User: An arginine on one strand of my target sits amid the loops of an antibody Fv. The target is a gammaproteobacterial nitrogen starvation response protein of the MSMEG_0570 family.

Target sequence: MPALNFKVRWPDGSIDVCYSPSTVLHEYLKETQCYSVSEFLTRARSALNEASARVERKYGYQCSSAMDQLGRINMKAAKFNQDDDGRVEIISITP

Starting antibody: VH: QVQLRESGPGLVKPSQTLSLTCTVSGDSVSSRDNHWNWIRQRPGRGLEWIGYILSSGSTNYNPSLRSRIAISLETAKNQLSLRLSSVSAADTAIYYCAREDELLGGGTYYPTIGFWGQGTLVTVSS VL: DIQMTQSPSSLSASVGDRVTITCRASHNIRNSLNWYQQKPGKAPKLLIYAASNLHSGVPSRFSGSGSRTDFTLTISSLQPEDFAAYYCQQQYNFRITFGQGTRLEIK

The predicted pose of the binder on its target:
Amino acid sequence: MPALNFKVRWPDGSIDVCYSPSTVLHEYLKETQCYSVSEFLTRARSALNEASARVERKYGYQCSSAMDQLGRINMKAAKFNQDDDGRVEIISITP
Amino acid sequence: QVQLRESGPGLVKPSQTLSLTCTVSGDSVSSRDNHWNWIRQRPGRGLEWIGYILSSGSTNYNPSLRSRIAISLETAKNQLSLRLSSVSAADTAIYYCAREDELLGGGTYYPTIGFWGQGTLVTVSS
Amino acid sequence: DIQMTQSPSSLSASVGDRVTITCRASHNIRNSLNWYQQKPGKAPKLLIYAASNLHSGVPSRFSGSGSRTDFTLTISSLQPEDFAAYYCQQQYNFRITFGQGTRLEIK
């Protein structure tokens, strides 16, 4: 399965390069689009859970890198819990 | 070595459209991650952000100027452009194009306006 | 929109002085603040990013501090080449706002 990187900019301007073990990410996030923090988290969780499920089905093991990535996204998003106007920009999605 | 250079007319009459071009060398305006900015400085000082464009063509404009701004890319010439409509004397300024740079701080990256052109003066006068 | 208020608007100081310039944001911008120096006839240059990180090649006499709404640029021992305008710049939620600037004159 080809892996993807998705580069995101958080409301404070900080930039993270995130990992997905599956191209299924494209069904959930669009390059250059902005989302609220809560909507980004919902979409990212769905994408990474499905990516992990596809890896587990193919190889028989849970994908720890997808779950680690989701954990980091959860931690970062929590910093913006009280910012109703906070936006996340998907800068790029690349193989 | 990224280099940016603004060009365009130095004098524009009121009510006309100000058009500027920024020529980029040492990088490509079509590079996926880059944010390309226009910034101006009116006489007496004060930097004012006009807007940026991503290589995809997506734009983000200063709300106070949004109705008059168009930023676009000309990938074949490796250029970006600014059009500002319905100009008045208040639009007299030095205009800069600039590219974002991403710098590491505290375990993550932060965008900065790291690469600036030399600036070009545009005077709006009868 | 987030307003950035810089003070003072101008100051005169002597070589060797400690100089402090402040910037206040109308909203919590966390550490999303950069400082620039601009010499006459030149484009701005980055000094400090993310409130307190010194950009490569900037003399160590420059430092930045603060978070949320209150930020400070300090020059610990002013040098003649520090005559310039100084600007803070915020970028919270991808909107860029500059402070109005501080003109520093060397006596």

What surrounds that arginine?

Advisor: Target Arg9 forms a salt bridge with heavy Glu100 and lies against heavy His35, heavy Pro111 and light Phe94. Nearby, the light chain meets the target loop at Pro11 and Asp12. Every structure and binding outcome here is predicted, with nothing measured. Numbering is sequential along each chain, and residues not marked heavy or light are the target's.

User: What does the first trial, light Arg30→Ala + light Phe94→Trp, do?

Advisor: Computed binding goes down. Alanine gives up the arginine's hydrogen bond to the Lys79 backbone and most of its contact with Asp12. Tryptophan covers much the same patch as phenylalanine and bonds to the Trp10 backbone, apparently without making up the loss.

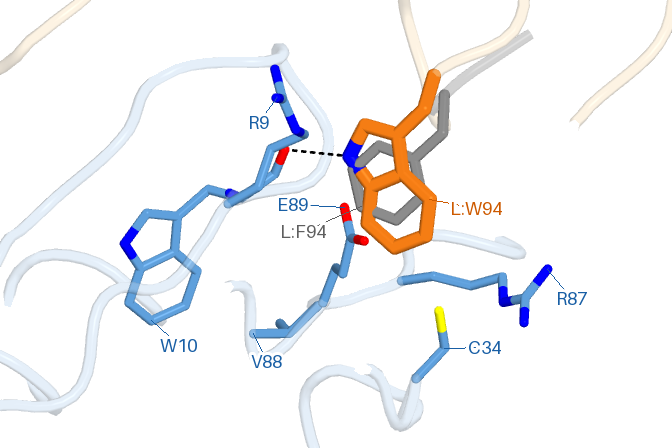
Light Phe94→Trp, with the old side chain gray, the new one orange, and target residues including Arg9, Trp10 and Glu89 blue. These views use one predicted model apiece and draw its polar contacts as dashes; the text goes by what most predictions agree on, which may be fewer bonds.

User: And heavy Asp33→Ile + light Asn93→Leu?

Advisor: Computed binding falls sharply, and no reliable pose emerges. Heavy Asp33 normally pairs with Lys7, while light Asn93 bonds to the backbones of Pro11, Asp85 and Arg87. Hydrocarbon side chains probably suit these polar surroundings poorly.

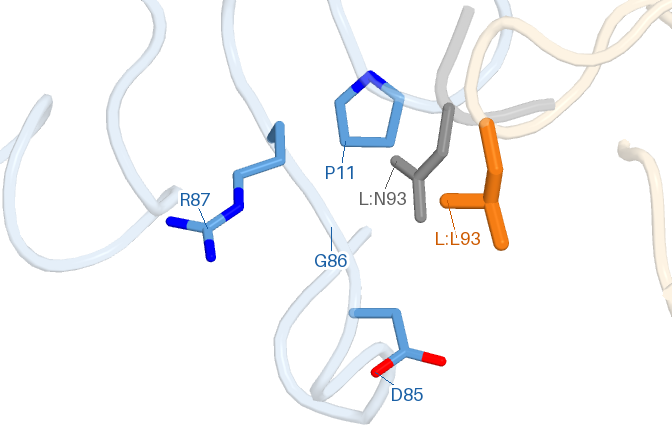
Light Asn93→Leu beside target Pro11, Asp85, Gly86 and Arg87.

User: What about heavy Tyr109→Gln + light Ser32→Leu?

Advisor: There is a large drop in computed binding, with the antibody's placement uncertain. Leucine cannot reproduce the serine hydroxyl near the Asp12 backbone. Heavy Tyr109 bonds to Ile15 through its main chain, which glutamine could also do, so that contact explains little.

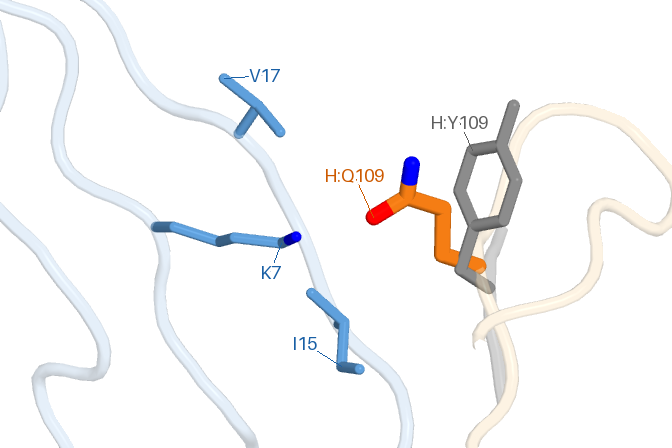
Heavy Tyr109→Gln near target Lys7, Ile15 and Val17.

User: How does light Ser32→Glu + light Tyr92→Phe fare?

Advisor: Computed binding goes far down, leaving no dependable pose. Glutamate would bring negative charge beside Asp12, and phenylalanine lacks the hydroxyl for tyrosine's hydrogen bond to Asp83. Either could be responsible.

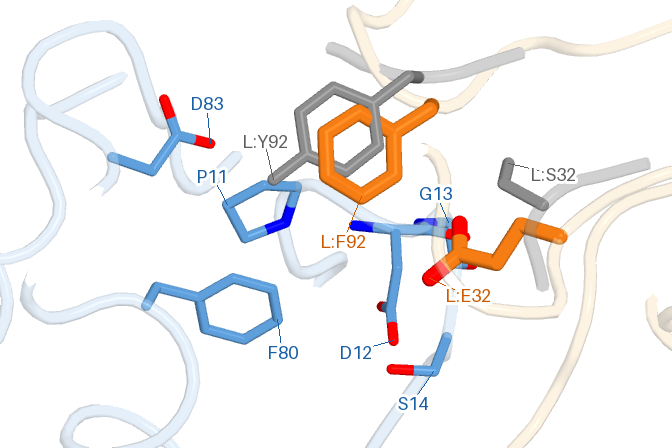
Light Ser32→Glu + light Tyr92→Phe, overlaid on the earlier pose by target Pro11, Asp12 and Asp83.

User: What happens with heavy Ser58→Arg + heavy Pro111→Ala?

Advisor: Computed binding goes up. Arginine reaches the backbone of Thr32, a residue that serine only grazes. Alanine trades proline's packing against Arg9, Gly13 and Ile15 for a main-chain hydrogen bond with Gly13, plausibly using the amide hydrogen that proline lacks. Both may contribute, and both enter the parent sequence, the base for further mutations.

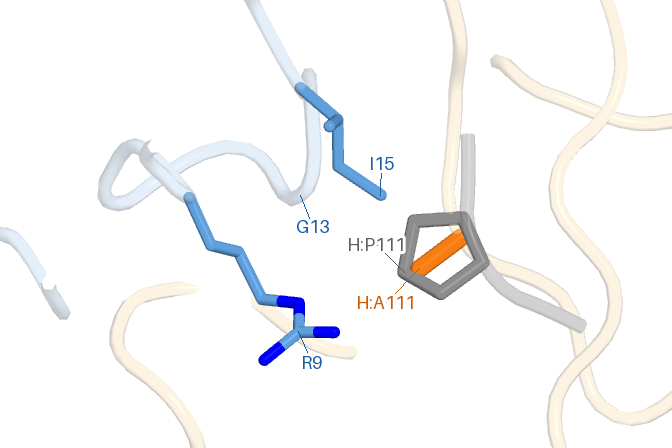
Heavy Pro111→Ala with target Arg9, Gly13 and Ile15.

User: From there, heavy Glu100→Asn + light Phe94→Gly?

Advisor: This lowers computed binding. Asparagine drops the salt bridge to Arg9, and glycine removes the ring lying over Arg9, Arg87 and Glu89. The antibody shifts, bringing heavy His35 onto Ile91 while heavy Arg32 loses its salt bridge with Glu31.

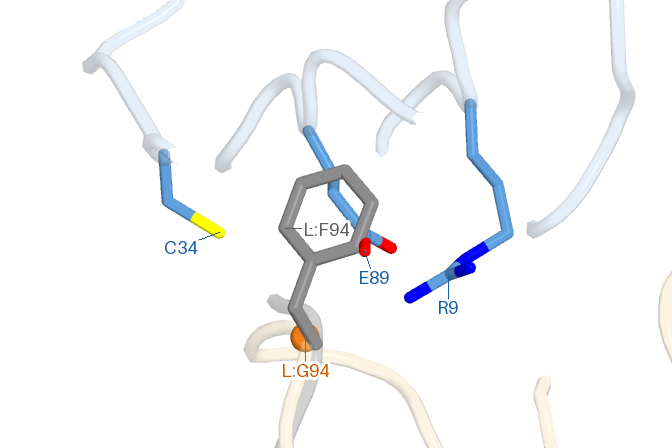
Light Phe94→Gly near target Arg9, Cys34 and Glu89, with the earlier binder overlaid on the new pose.

User: And heavy Glu100→Asn + heavy Tyr109→Asp?

Advisor: Computed binding drops steeply, and the complex cannot be placed reliably. Arg9 again loses its charged partner. Since the previous trial retains a pose with the same asparagine, the aspartate probably adds harm of its own.

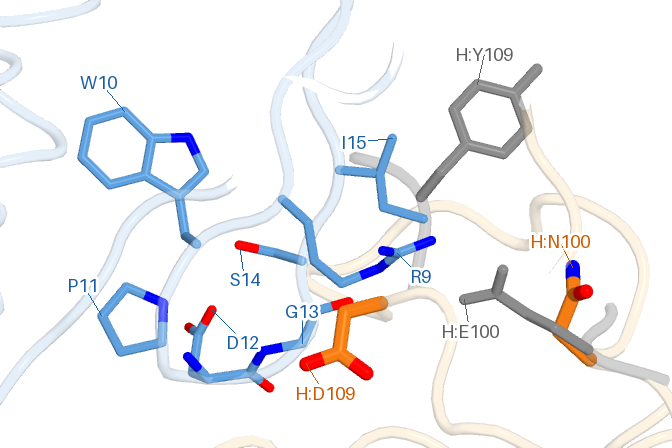
Heavy Glu100→Asn + heavy Tyr109→Asp, overlaid on the parent pose along target Arg9 through Ile15.

User: What comes of heavy Tyr110→Trp + light Arg30→Lys?

Advisor: Computed binding rises, and both mutations join the parent sequence. Tyrosine rests on Ser14 alone, whereas the broader tryptophan spans Asp12, Gly13 and Ser14. Lysine loses the bond to the Lys79 backbone and only brushes the target. The wider aromatic cover is the likelier cause, though the trial does not separate them.

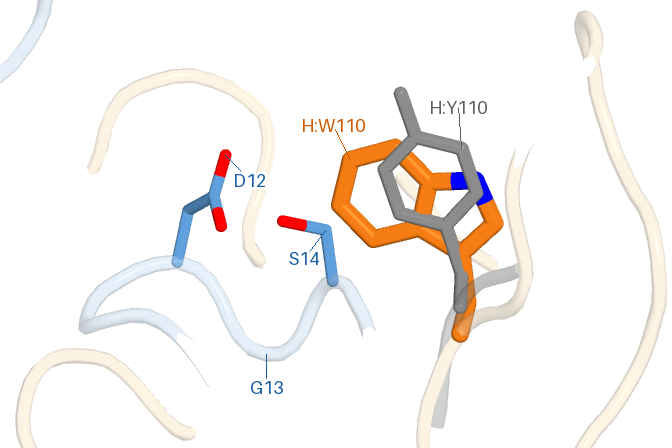
Heavy Tyr110→Trp against target Asp12, Gly13 and Ser14.

User: How about heavy His35→Tyr + light Tyr92→Gly?

Advisor: Computed binding goes down a long way. Heavy Tyr35 keeps a hydrogen bond to Glu89 and reaches Ile91, but loses histidine's bond to Arg9. Glycine strips away packing against Asp12, Phe80 and Asp83, along with the Asp83 hydrogen bond, which looks like the greater loss.

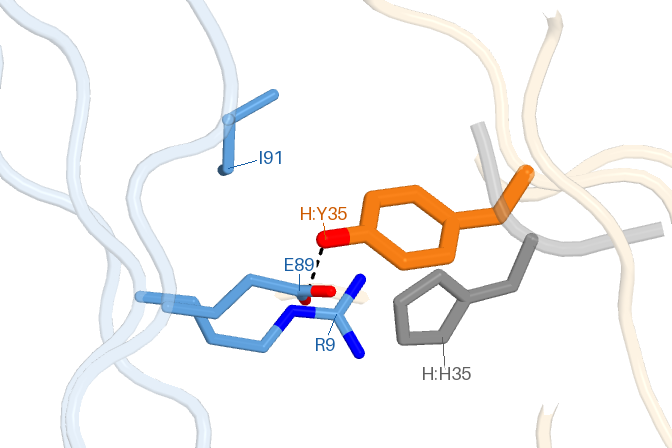
Heavy His35→Tyr among target Arg9, Glu89 and Ile91.

User: What does heavy Leu54→Thr + heavy Glu100→Gly give?

Advisor: Much lower computed binding, without a trustworthy pose. The leucine only skims Glu89, so suspicion falls on removing the salt bridge to Arg9. Glycine may also loosen the third heavy-chain binding loop.

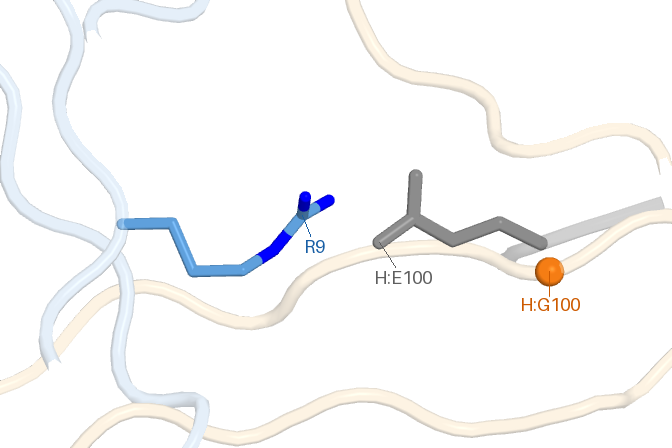
Heavy Glu100→Gly, overlaid on the parent pose beside target Arg9.

User: And light Asn31→Gly + light Asn93→Ser?

Advisor: Computed binding falls heavily, and the pose is unresolved. Light Asn31 has little contact with Asp12, but light Asn93 links Pro11 with the stretch from Asp85 to Arg87. Serine is polar yet shorter, so reach may matter here as well as polarity.

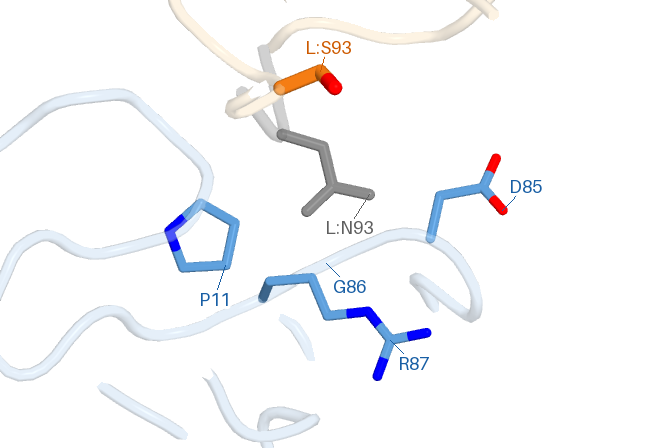
Light Asn93→Ser with target Pro11, Asp85, Gly86 and Arg87.

User: What about light Tyr92→Pro + light Phe94→Trp?

Advisor: The pair sends computed binding far down. Proline keeps only a faint touch on Pro11, abandoning Asp12, Phe80 and Asp83, and heavy Trp110 slips off Gly13. Light Trp94 again bonds to the Trp10 backbone, but that evidently does not compensate.

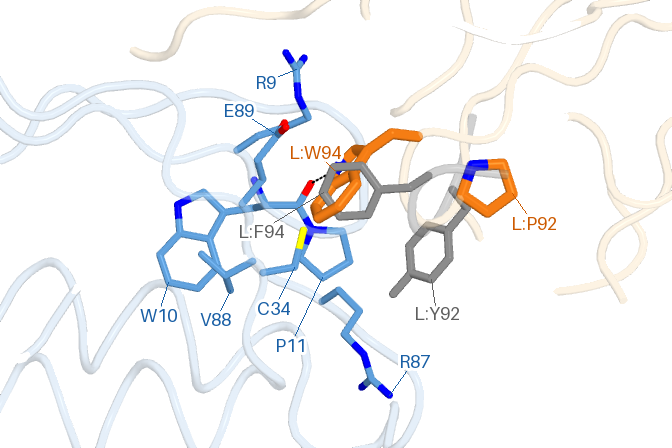
Light Tyr92→Pro + light Phe94→Trp near target Arg9, Trp10, Pro11 and Glu89.

User: How does heavy Tyr109→Glu + light Ser32→Gly turn out?

Advisor: Computed binding is far lower, with no settled placement. Glycine removes the small side chain that fits against Asp12. Glutamate replaces an aromatic ring with a charge, perhaps disturbing the main-chain pairing with Ile15, though the contacts do not establish that.

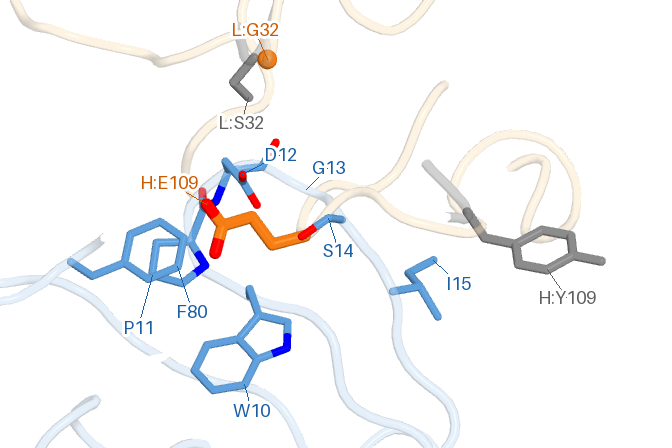
Heavy Tyr109→Glu + light Ser32→Gly, overlaid on the parent pose near target Asp12 and Ile15.

User: And heavy Trp110→Thr + light Ser32→Phe?

Advisor: Computed binding plunges, and the pose is again uncertain. Threonine is too small to cover Asp12 through Ser14 as tryptophan does, and phenylalanine may crowd Asp12. Larger, smaller and charged replacements for light Ser32 all accompany large losses, although always alongside another mutation.

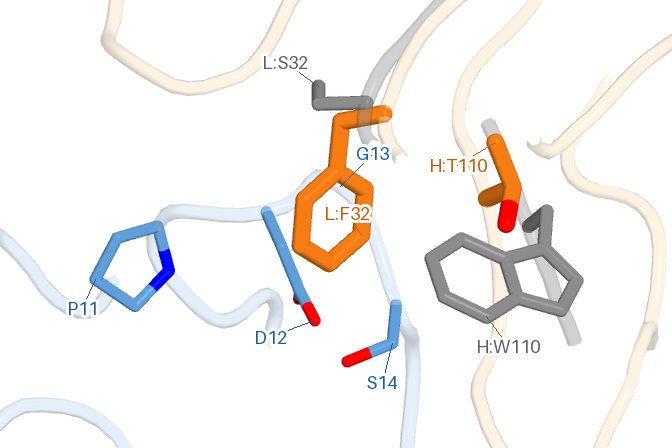
Heavy Trp110→Thr + light Ser32→Phe, overlaid on the parent pose by target Pro11 through Ser14.

User: What happens with heavy Asp33→Ser + heavy His35→Tyr?

Advisor: Computed binding goes up, making this the parent sequence. By this stage the aspartate hardly touches the target, whereas serine rests against Lys7 and bonds to Ser92. Tyrosine lies across Arg9, Glu89 and Ile91 and bonds to Glu89. Heavy Tyr52 and heavy Leu54 also engage Glu89, and light Gln91 bonds to Arg9, while contacts with Thr32 lapse. This suggests that the earlier loss with heavy Tyr35 comes mainly from light Tyr92→Gly.

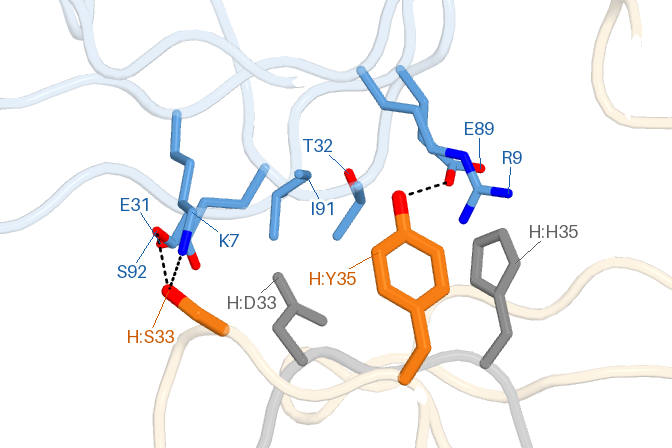
Heavy Asp33→Ser + heavy His35→Tyr with target Lys7, Arg9, Glu89, Ile91 and Ser92.

User: From there, heavy Tyr35→Lys + heavy Tyr109→Phe?

Advisor: Computed binding goes down sharply. Lysine puts positive charge close to Arg9, and heavy Tyr52 and heavy Leu54 let go of Glu89. Phenylalanine preserves the main-chain bond to Ile15 and adds packing there, so lysine is the likelier cause.

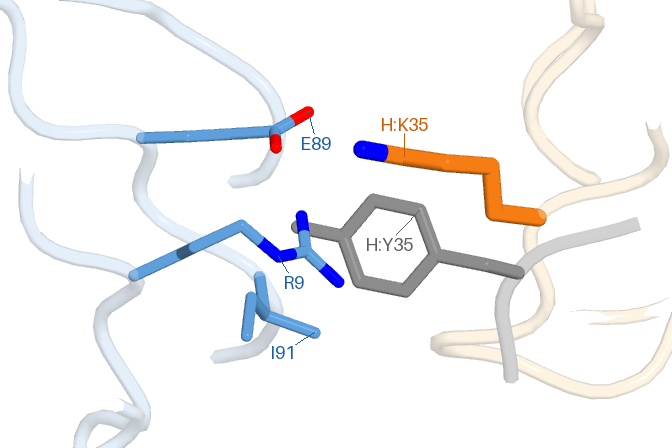
Heavy Tyr35→Lys beside target Arg9, Glu89 and Ile91.

User: What about light Asn31→Leu + light Tyr92→Ile?

Advisor: A large fall in computed binding follows. Leucine finds no lasting contact. Isoleucine still meets Asp12 but loses Pro11 and Asp83, suggesting that hydrophobic bulk cannot replace tyrosine's ring and hydroxyl.

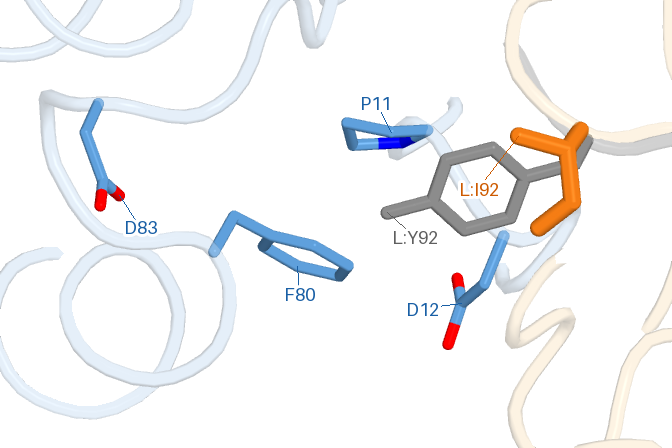
Light Tyr92→Ile with target Pro11, Asp12, Phe80 and Asp83.

User: And heavy Tyr35→His + heavy Asp101→Glu?

Advisor: Computed binding declines. Histidine bonds to Arg9 and Glu89 but misses Ile91, and Glu89 loses heavy Tyr52 and heavy Leu54. Neither acid at heavy position 101 steadily touches the target, which points to a preference for heavy Tyr35, though an indirect effect of the glutamate remains possible.

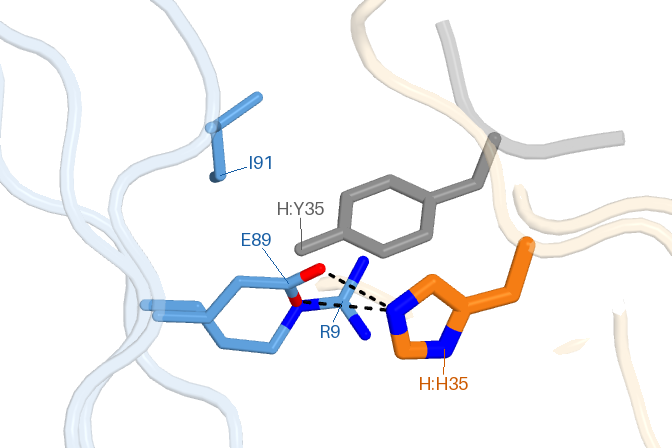
Heavy Tyr35→His among target Arg9, Glu89 and Ile91.

User: Which design comes out best overall?

Advisor: The one carrying heavy Asp33→Ser + heavy His35→Tyr + heavy Ser58→Arg + heavy Tyr110→Trp + heavy Pro111→Ala + light Arg30→Lys. Its computed binding is far above the start, and its interface is confidently predicted.

Final antibody: VH: QVQLRESGPGLVKPSQTLSLTCTVSGDSVSSRSNYWNWIRQRPGRGLEWIGYILSSGRTNYNPSLRSRIAISLETAKNQLSLRLSSVSAADTAIYYCAREDELLGGGTYWATIGFWGQGTLVTVSS VL: DIQMTQSPSSLSASVGDRVTITCRASHNIKNSLNWYQQKPGKAPKLLIYAASNLHSGVPSRFSGSGSRTDFTLTISSLQPEDFAAYYCQQQYNFRITFGQGTRLEIK

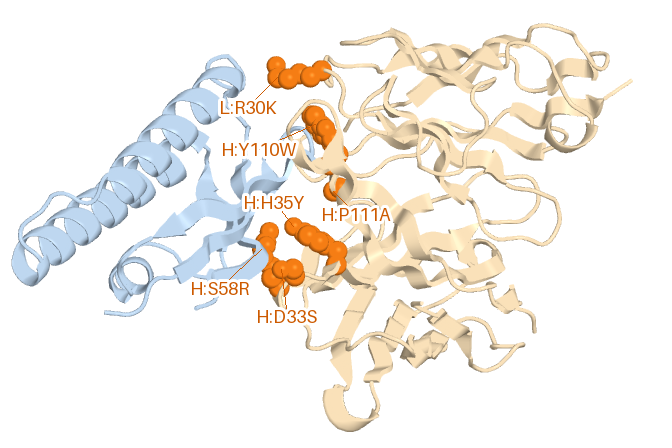
The whole final complex, with the target pale blue, the binder pale orange and side chains that differ from the start as orange spheres.

User: So what does this target want from a binder?

Advisor: Around Arg9 and Glu89, the predictions favor complementary charges with aromatic cover. Heavy Glu100 pairs with Arg9, heavy Arg58 pairs with Glu89 in the final model, and heavy Tyr35 and light Phe94 lie against both. Toward the edge, heavy Glu102 pairs with Lys7, heavy Arg32 pairs with Glu31, and the small, polar heavy Ser33 bonds to Ser92.

Along Pro11 to Ile15, they favor close fit and backbone hydrogen bonds: a broad ring at heavy Trp110, an available backbone amide at heavy Ala111, a small hydroxyl at light Ser32, and probably an aromatic at heavy position 109. Light Tyr92 and light Asn93 tie this stretch to the target's Asp83 to Arg87 segment.

They disfavor a positive charge at heavy position 35, removing the acid at heavy position 100, and replacing light Ser32, light Tyr92, light Asn93 or light Phe94. Because every trial pairs two mutations, each single-position preference remains an inference.